Tuning a nanobody against a DUF1488 protein

The target, a DUF1488 domain-containing protein from Burkholderiales: MSNPPFFHDASGSVRFSVMVGGHPVAASIRRETLLYRFHTSENADPLETFGLHVEEIDAAVLRRLACGSPAPVMLREYDLAVAS

The starting binder, a 126-residue nanobody: QVQLQESGGGLVMTGGSLRLSCAVSGRTDDLYAVAWFRQAPGKEREFVSGMNLYYGFTYSADSVKDRFTISRDKTKNTVYLQMNSLKPEDTAVYYCAAKLFSISMRRGDPDEYDYWGQGTQVTVSS

In silico complex, binder last:
């Protein structure tokens, strides 16, 4: 079974894991960050938005790890801005 | 190394159905996504449908999303493309492709895929 993401109400974030070298690395992304980056409505389901963009989101975690960020990786809006 | 083998292609009448299979073998632990592409004569290879193997989400091109469904049998390491309501425009060689976990973000770009099958011909006659 893949590592299922879930929405964590207390933090307002989707929590998930990224597999790196056979080891899951914890990560999260706030609902506000998803809304801002992907231009969704305030009523959009954050898990649905996450699912639509998983490849971009996972790649951002990998970039943060490559730059030395410790786990858990908490994504920010500019972690997802890859184009000028 | 990962090997992909497509099967299930053939000749079908307009309105008919086919189910393509992609058997995935070898070192599959690092695979992130599997996708179907197709290439008609004289055209570029185009994305048809894909599945993220890590989370289970699926995606299809707008032109086929009402007619084609991608699914997976984890016990057989096989990905399927159920193709319904086939049209002559669907005639093409269909390729199964797989990619490793990477920092790339383009699911519909053939250059993002590391492993390719040999293709299976689908011909839809009127």
């Amino acid at each position: 079974m893949s590592n299922p993401p879930f929405f964590h109400d207390a933090s307002g974030s989707v929590r998930f894991s990224v597999m790196v070298g056979g080891h899951p690395v914890a990560a999260s992304i706030r609902r506000e960050t998803l809304l801002y980056r992907f231009h969704t409505s305030e009523n959009a389901d954050p898990l649905e938005t996450f699912g639509l963009h998983v490849e971009e989101i996972d790649a951002a975690v990998l970039r943060r790890l490559a730059c030395g960020s410790p786990a858990p990786v908490m994504l920010r809006e500019y972690d997802l801005a890859v184009a000028s | 190394q990962v090997q992909l083998q497509e099967s299930g292609g053939g000749l079908v009448m307009t309105g008919g159905s086919l189910r393509l299979s992609c058997a995935v073998s070898g070192r599959t632990d690092d695979l992130y996504a599997v996708a179907w592409f197709r290439q008609a004569p004289g055209k570029e290879r185009e994305f048809v449908s894909g599945m993220n193997l890590y989370y289970g989400f699926t995606y299809s091109a707008d032109s086929v999303k009402d007619r084609f469904t991608i699914s997976r049998d984890k016990t057989k390491n096989t990905v399927y493309l159920q193709m319904n309501s086939l049209k002559p425009e669907d005639t093409a060689v269909y390729y199964c492709a797989a990619k490793l976990f990477s920092i790339s973000m383009r699911r519909g770009d053939p250059d993002e895929y590391d492993y390719w099958g040999q293709g299976t011909q689908v011909t839809v006659s009127s």

Numbering runs sequentially along each chain, without an antibody scheme. Nothing here was measured: all structures and binding effects are computational predictions.

The site combined the target's helical surface from Phe50 to Arg63, a strand from Phe16 to Met19, and the N-terminal loop. It offered greasy side chains such as Val54 and Leu62 alongside the acidic Glu55 and Asp58. The binder began with Tyr32 in CDR1; Tyr54, Tyr55 and Phe57 in CDR2; and Phe101, Ile103, Met105 and Arg107 in CDR3 meeting this surface. Every swap below was in the binder, applied to the best design so far.

Step 1 was Tyr32Ala/Tyr54Glu. Against the starting design, it was predicted to lose on binding. Tyr32 had hydrogen-bonded to the target's Asp58, and Tyr54 had rested against the target's Asn3 and Met19. The variant could not be placed reliably. Losing a hydrogen-bond donor or bringing an acid to an acidic site could each have hurt.

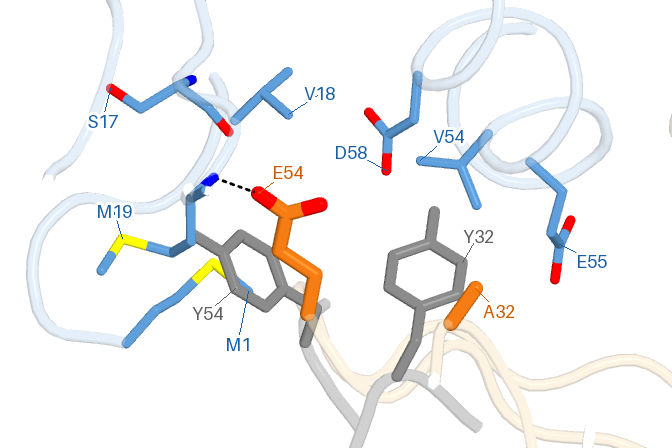
Tyr32Ala/Tyr54Glu near target Met19 and Asp58, with old side chains gray, new ones orange and target residues blue. Dashes in these pictures mark polar contacts in a single prediction; the description keeps to bonds found in a majority of the models.

Step 2, Tyr55His/Phe101Arg/Ser102Asp, left the binder's predicted hold looser. Tyr55 had hydrogen-bonded to the target's Asp58 and Ser17 backbone, Phe101 had covered the target's Val18, Asp58 and Leu62, and Ser102 had been peripheral. No dependable binding mode emerged. New charges beside a greasy patch may have been costly, but the swaps could not be separated.

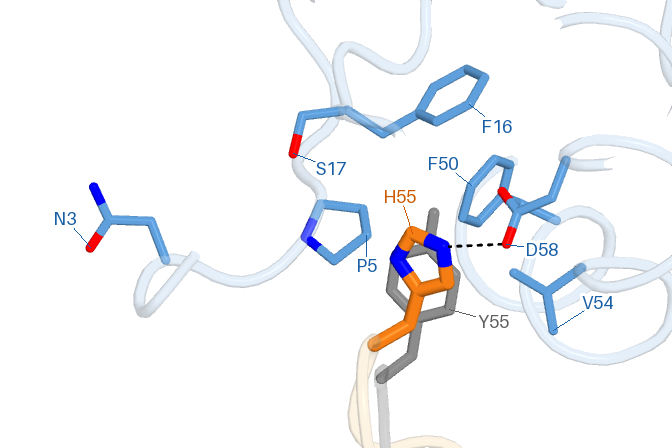
Tyr55His among target Pro5, Ser17, Phe50 and Asp58.

Step 3 set Arg107Lys against the best design so far, and the predicted result was a tie. Lysine kept the hydrogen bond to the target's Leu52 backbone but lost arginine's salt bridge with Glu55. New contacts from the binder's Tyr32, Asn52 and Lys99 may have compensated. The swap was not kept.

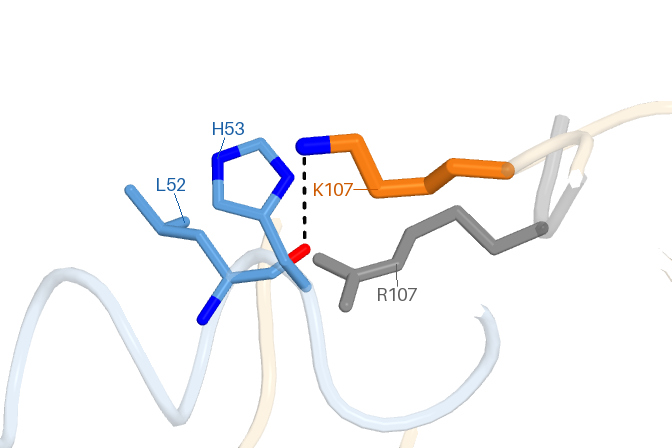
Arg107Lys beside target Leu52 and His53, with the old binder laid onto the new pose.

Step 4, Ala33Arg/Tyr55Gln/Tyr59Phe, was neither a gain nor a loss in predicted binding. Arg33 formed a salt bridge with the target's Glu55, Gln55 preserved tyrosine's hydrogen bonds, and Phe59 settled against the target's Val54. Meanwhile the binder's Ile103 left the target's Leu62, and Arg107 lost its backbone partner. Gains and losses apparently cancelled, and the starting design stayed.

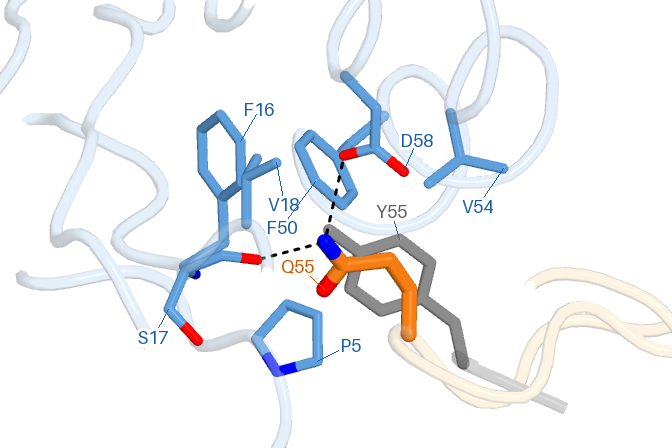
Tyr55Gln among target Pro5, Phe16, Ser17 and Asp58.

Step 5 was Asn52Tyr/Tyr55Ile/Arg107Asn, which likely lost on binding according to the modelling. Its placement was uncertain. Isoleucine could not reproduce Tyr55's side-chain hydrogen bonds, neutral Asn107 could not form a salt bridge with the target's Glu55, and Tyr52 added bulk where asparagine had only grazed the helix.

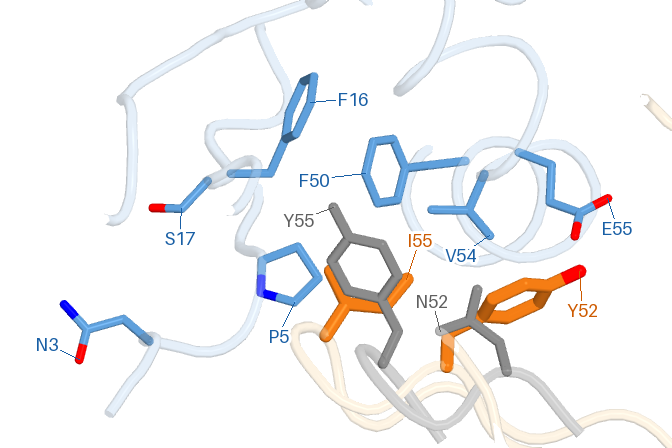
Asn52Tyr/Tyr55Ile near target Phe50, Val54 and Glu55.

Step 6, Tyr55Asn/Tyr59Trp, loosened the computed hold and gave no trustworthy complex. Asparagine is shorter than the glutamine tolerated earlier and might not have reached the target's Ser17 and Asp58. Alternatively, tryptophan may have crowded the target's Gly51 and Leu52, which Tyr59 had only skirted.

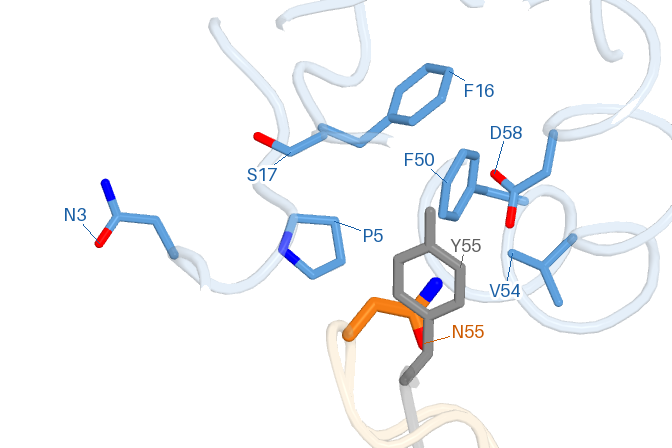
Tyr55Asn among target Phe16, Ser17, Val54 and Asp58.

Step 7 tried Tyr32Phe/Phe57Leu/Ile103Pro, and the predicted advantage went to the best design so far. The variant's position was unresolved. It lacked Tyr32's hydroxyl for the target's Asp58 and Phe57's ring over the target's Gly51 and Val54. Proline also constrained CDR3 where Ile103 had met the target's Leu62.

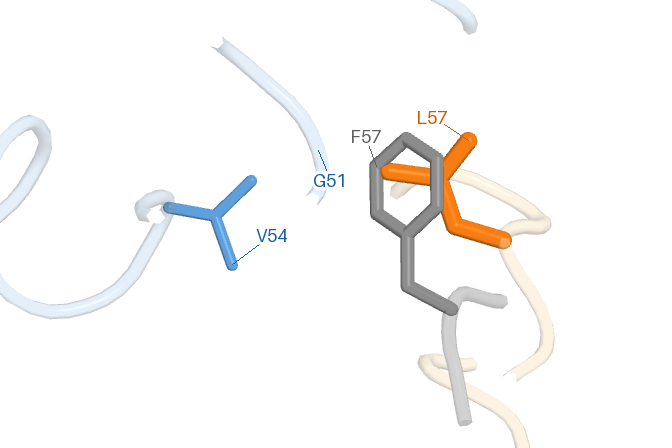
Phe57Leu beside target Gly51 and Val54.

Step 8, Tyr32Leu, was a setback in predicted binding, with no reliable docked arrangement. This lone swap showed that position 32 mattered. Leucine is greasy but has no side-chain donor for the target's Asp58, which suggests that tyrosine's hydroxyl, perhaps with its ring, helped anchor the binder.

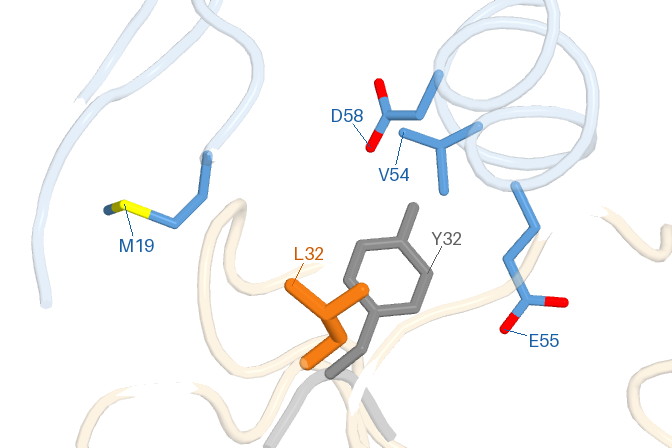
Tyr32Leu near target Val54, Glu55 and Asp58.

Step 9 was Phe57Ser/Lys99His/Met105Tyr. Against the best design so far, it was expected to lose on binding, and its placement was doubtful. Serine removed the ring covering the target's Gly51 and Val54, histidine reduced the positive charge near the target's Glu55, and a stiff ring replaced the flexible methionine beside the target's Glu56.

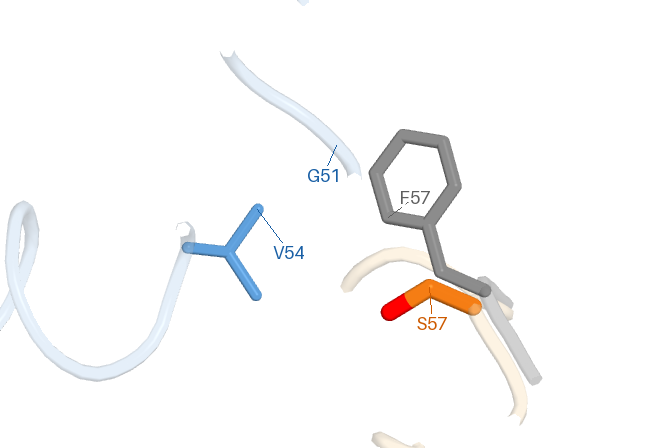
Phe57Ser beside target Gly51 and Val54.

Step 10, Tyr59Arg, left the predicted hold tighter. Tyrosine had hardly reached the helix, whereas arginine lay against the target's Leu52. The binder shifted, bringing its Asn52 onto the target's Val54, though its Ile103 lost contact and Arg107 gave up its hydrogen bond and salt bridge. Positive charge may have suited the acidic surface, but the contacts did not fully explain the gain. Arg59 was carried forward.

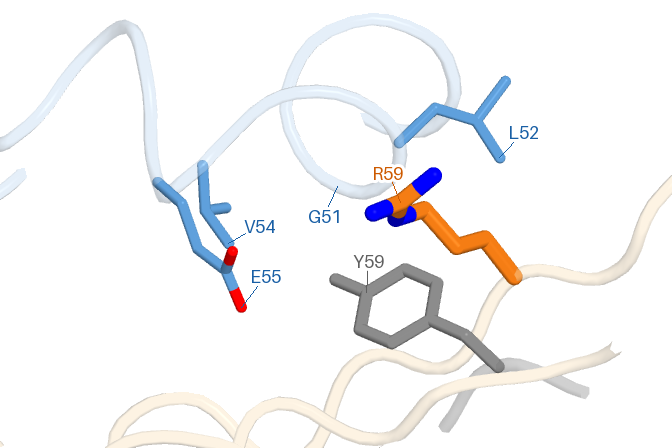
Tyr59Arg near target Gly51, Leu52 and Glu55.

Step 11 compared Phe57Leu with this new best design, which held a large predicted advantage. Phe57 had been nestled against the target's Pro5, Phe50, Gly51 and Val54; with leucine, no convincing complex formed. Glycine leaves a flat spot on a helix, and a flat ring probably covered it better than a branched chain could.

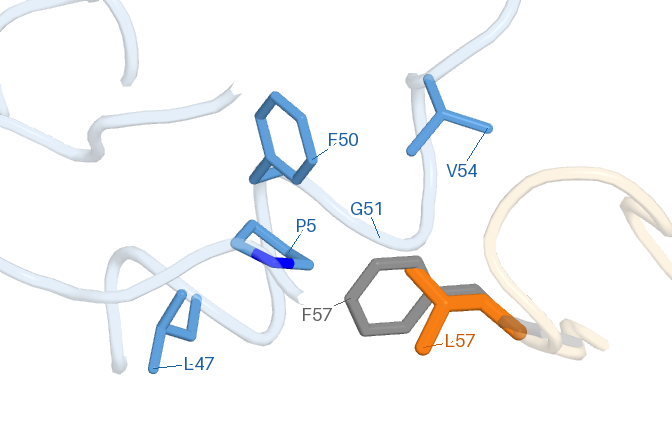
Phe57Leu among target Pro5, Phe50, Gly51 and Val54.

Step 12, Tyr55His/Arg106Phe, was an improvement in predicted binding. His55 kept the hydrogen bond to the target's Asp58 but released Phe50 and the Ser17 backbone. Phe106 lay against the target's Leu62, which arginine had scarcely reached, and the binder's Tyr54 moved its hydrogen bond from the target's Ser17 backbone to that residue's side chain. The added greasy contact may have helped, though neither swap was tested alone. Both were kept.

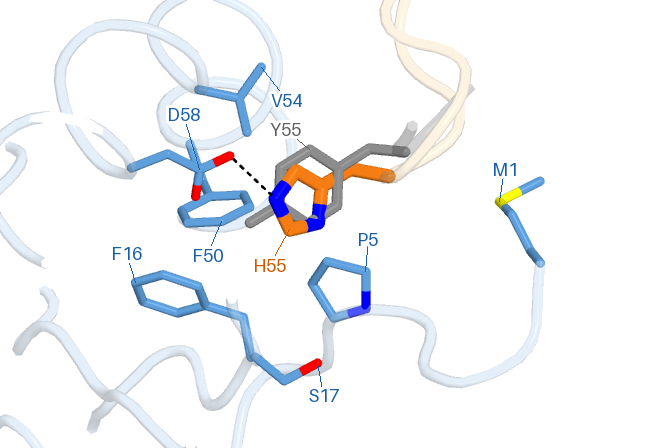
Tyr55His among target Pro5, Phe16, Val54 and Asp58.

Step 13 was Asn52Val/Phe57Gly, predicted to lose heavily against the best design so far. It had no credible placement. Glycine removed the entire side chain that had met the target's Pro5, Phe50 and Gly51, consistent with step 11, although changing the binder's Asn52 beside the target's Val54 may also have contributed.

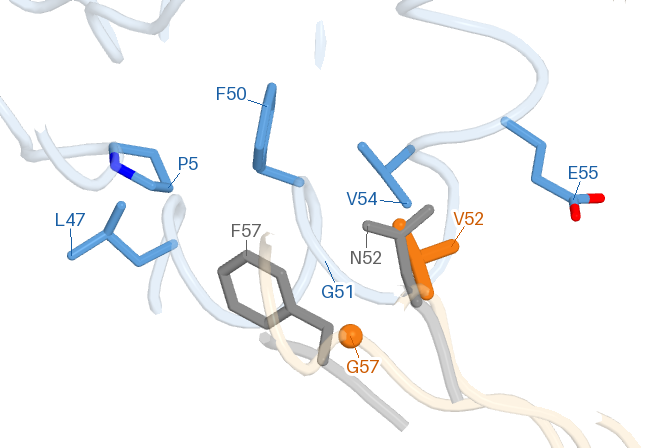
Asn52Val/Phe57Gly near target Pro5, Phe50, Gly51 and Val54.

Step 14, Tyr54Asn/Phe101Tyr, left the modelled hold far looser. Asn54 traded tyrosine's broad contact with the target's strand for hydrogen bonds to its Ser17 and Met19 backbone. Tyr101 also bonded to that Met19 backbone and reached the target's Val18 and Leu62. The binder shifted, and its Asn52, Arg59 and Phe106 lost contacts while Ile103 and Arg107 gained some. This exchange did not obviously explain so large a drop.

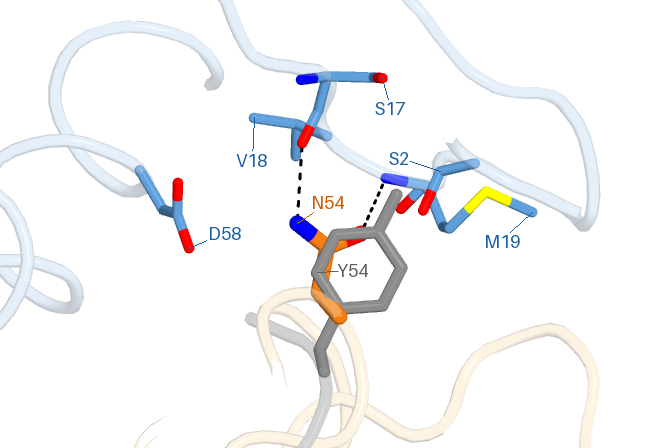
Tyr54Asn beside target Ser17, Val18 and Met19.

Step 15 tried Tyr54Asn/Phe57Leu, and the predicted advantage lay strongly with the best design so far. Asn54 bonded to the same strand backbone and to the target's Ser2. Leu57 touched the target's Pro5, Phe50 and Val54 but left Gly51 uncovered. As the binder moved, its Tyr113 lost a hydrogen bond to the target's Glu55.

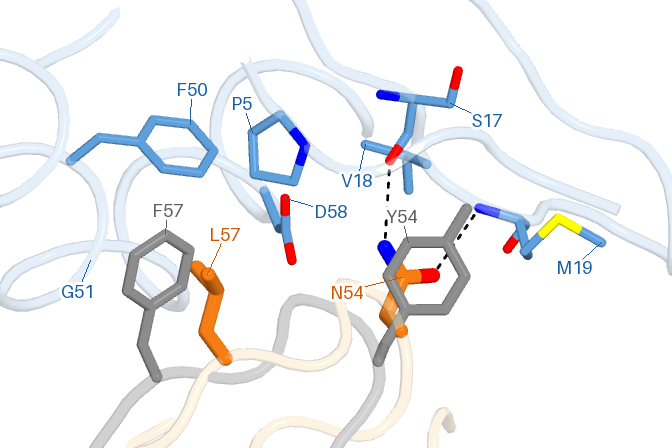
Tyr54Asn/Phe57Leu near target Pro5, Ser17, Met19 and Gly51.

Step 16, Phe57Leu/Phe101Tyr, was a large setback in computed binding. Leucine again missed the target's Gly51. Tyr101 added a hydrogen bond to the target's Met19 backbone, while the binder's Phe106 came away from the target's Leu62. Given step 11, the missing ring at 57 was a plausible cause.

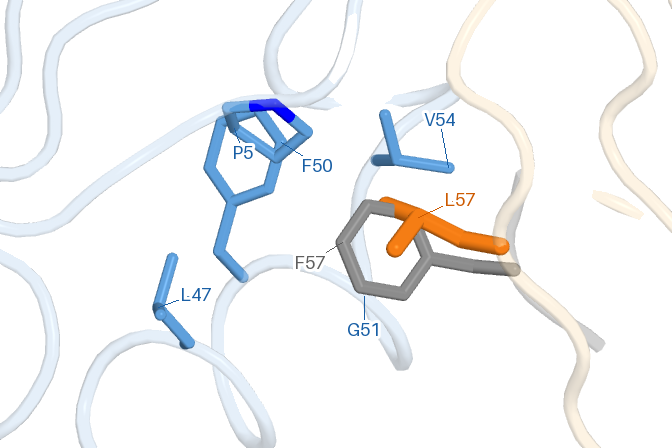
Phe57Leu near target Pro5, Phe50, Gly51 and Val54.

Step 17 was Tyr32Leu/Ala33Thr/Tyr54Ile. It was predicted to lose by a wide margin, and its binding mode stayed uncertain. Greasy side chains could not replace the hydrogen bonds from Tyr32 to the target's Asp58 and from Tyr54 to the target's Ser17. Thr33 enlarged a residue that had only brushed the target's Glu55.

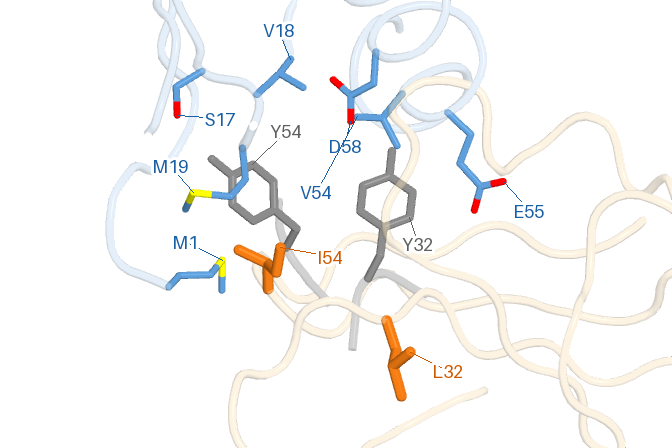
Tyr32Leu/Tyr54Ile near target Ser17, Met19 and Asp58, with the variant laid onto the earlier design's pose.

Step 18, Tyr54Asn/Phe101Tyr/Phe106His, left the predicted hold far tighter. Asn54 bonded to the target's Ser2 and the backbone of Ser17 and Met19. Tyr101 moved from the target's Met19 to Val18 and Leu62, while His106 left Leu62 and only skimmed Glu55 and Glu56. In the shifted complex, the binder's Ile103 met the target's Leu62 and Arg63, and Tyr32 bonded to the target's Val54 backbone. The binder's Asn52 and Arg59 lost contacts, and Lys99 lost a salt bridge.

Only His106 distinguished this variant from step 14, so it made the difference in this combination. Since it touched so little, it probably acted indirectly, perhaps letting CDR3 settle differently around the target's Leu62. All three swaps were kept.

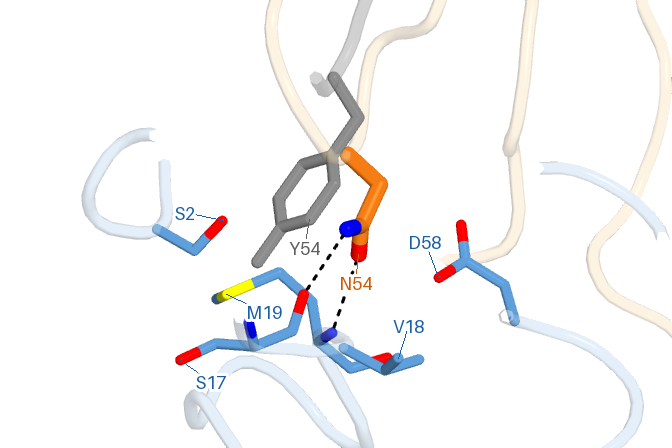
Tyr54Asn near target Ser2, Ser17 and Met19.

Step 19 pitted His55Trp/Ile103Glu against the best design so far, which had a large predicted advantage. Tryptophan lay against the target's N-terminal loop, abandoning histidine's hydrogen bond to Asp58, and the binder's Asn54 lost its hydrogen bonds. Glu103 retained isoleucine's contacts. The binder's Lys99 regained a salt bridge with the target's Glu55, but its Glu112 came unfavorably close to that acid. Excess bulk at 55 may have disturbed CDR2, though neither swap was isolated.

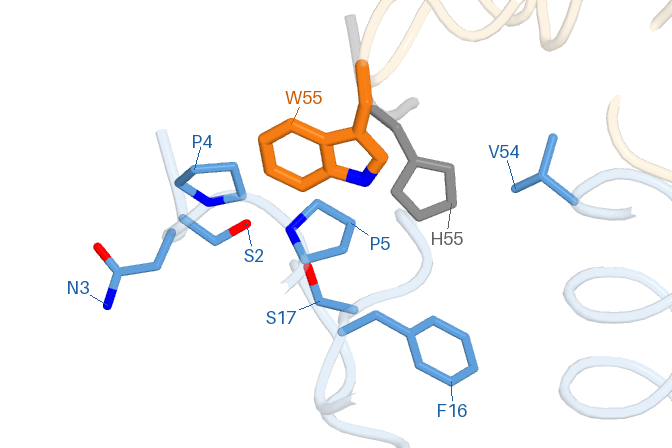
His55Trp near target Ser2, Asn3, Pro4 and Pro5.

The overall best design came from step 18 and carried Tyr54Asn/Tyr55His/Tyr59Arg/Phe101Tyr/Arg106His relative to the start. It was predicted to bind far better, with a confidently modelled interface.

Its sequence: QVQLQESGGGLVMTGGSLRLSCAVSGRTDDLYAVAWFRQAPGKEREFVSGMNLNHGFTRSADSVKDRFTISRDKTKNTVYLQMNSLKPEDTAVYYCAAKLYSISMHRGDPDEYDYWGQGTQVTVSS

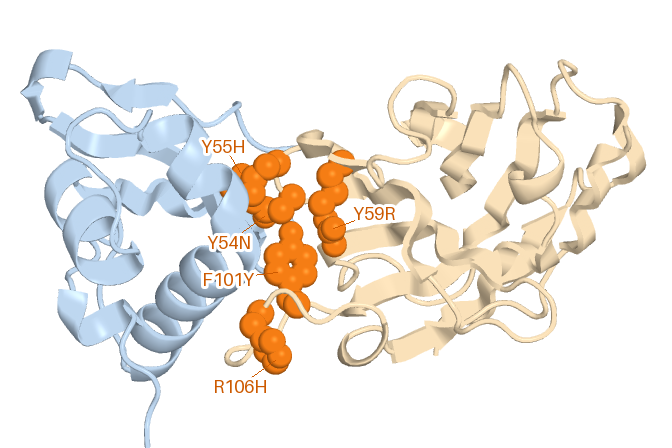
The final complex, with the target pale blue, the binder pale orange and side chains differing from the start as orange spheres.

The predictions favored a binder with Tyr32 and a compact hydrogen-bonding residue at 55, here histidine, both engaging the target's Asp58. They favored a flat Phe57 over the target's Pro5, Phe50 and Gly51, and Tyr101 and Ile103 around the target's Leu62. Asn54 suited the target's strand backbone, but paid off only together with Tyr101 and His106. Arg59 helped when introduced, although its contact did not persist. Met105 lay along the helix, and Arg107 paired with the target's Glu55, though lysine had served about equally well at the start.

The clearest things to avoid were leucine at 32 or 57. Oversized side chains at 55 and added acids were also disfavored, though only in combinations. Above all, the predictions favored judging swaps in context, since one barely contacting residue could reverse the outcome of two others.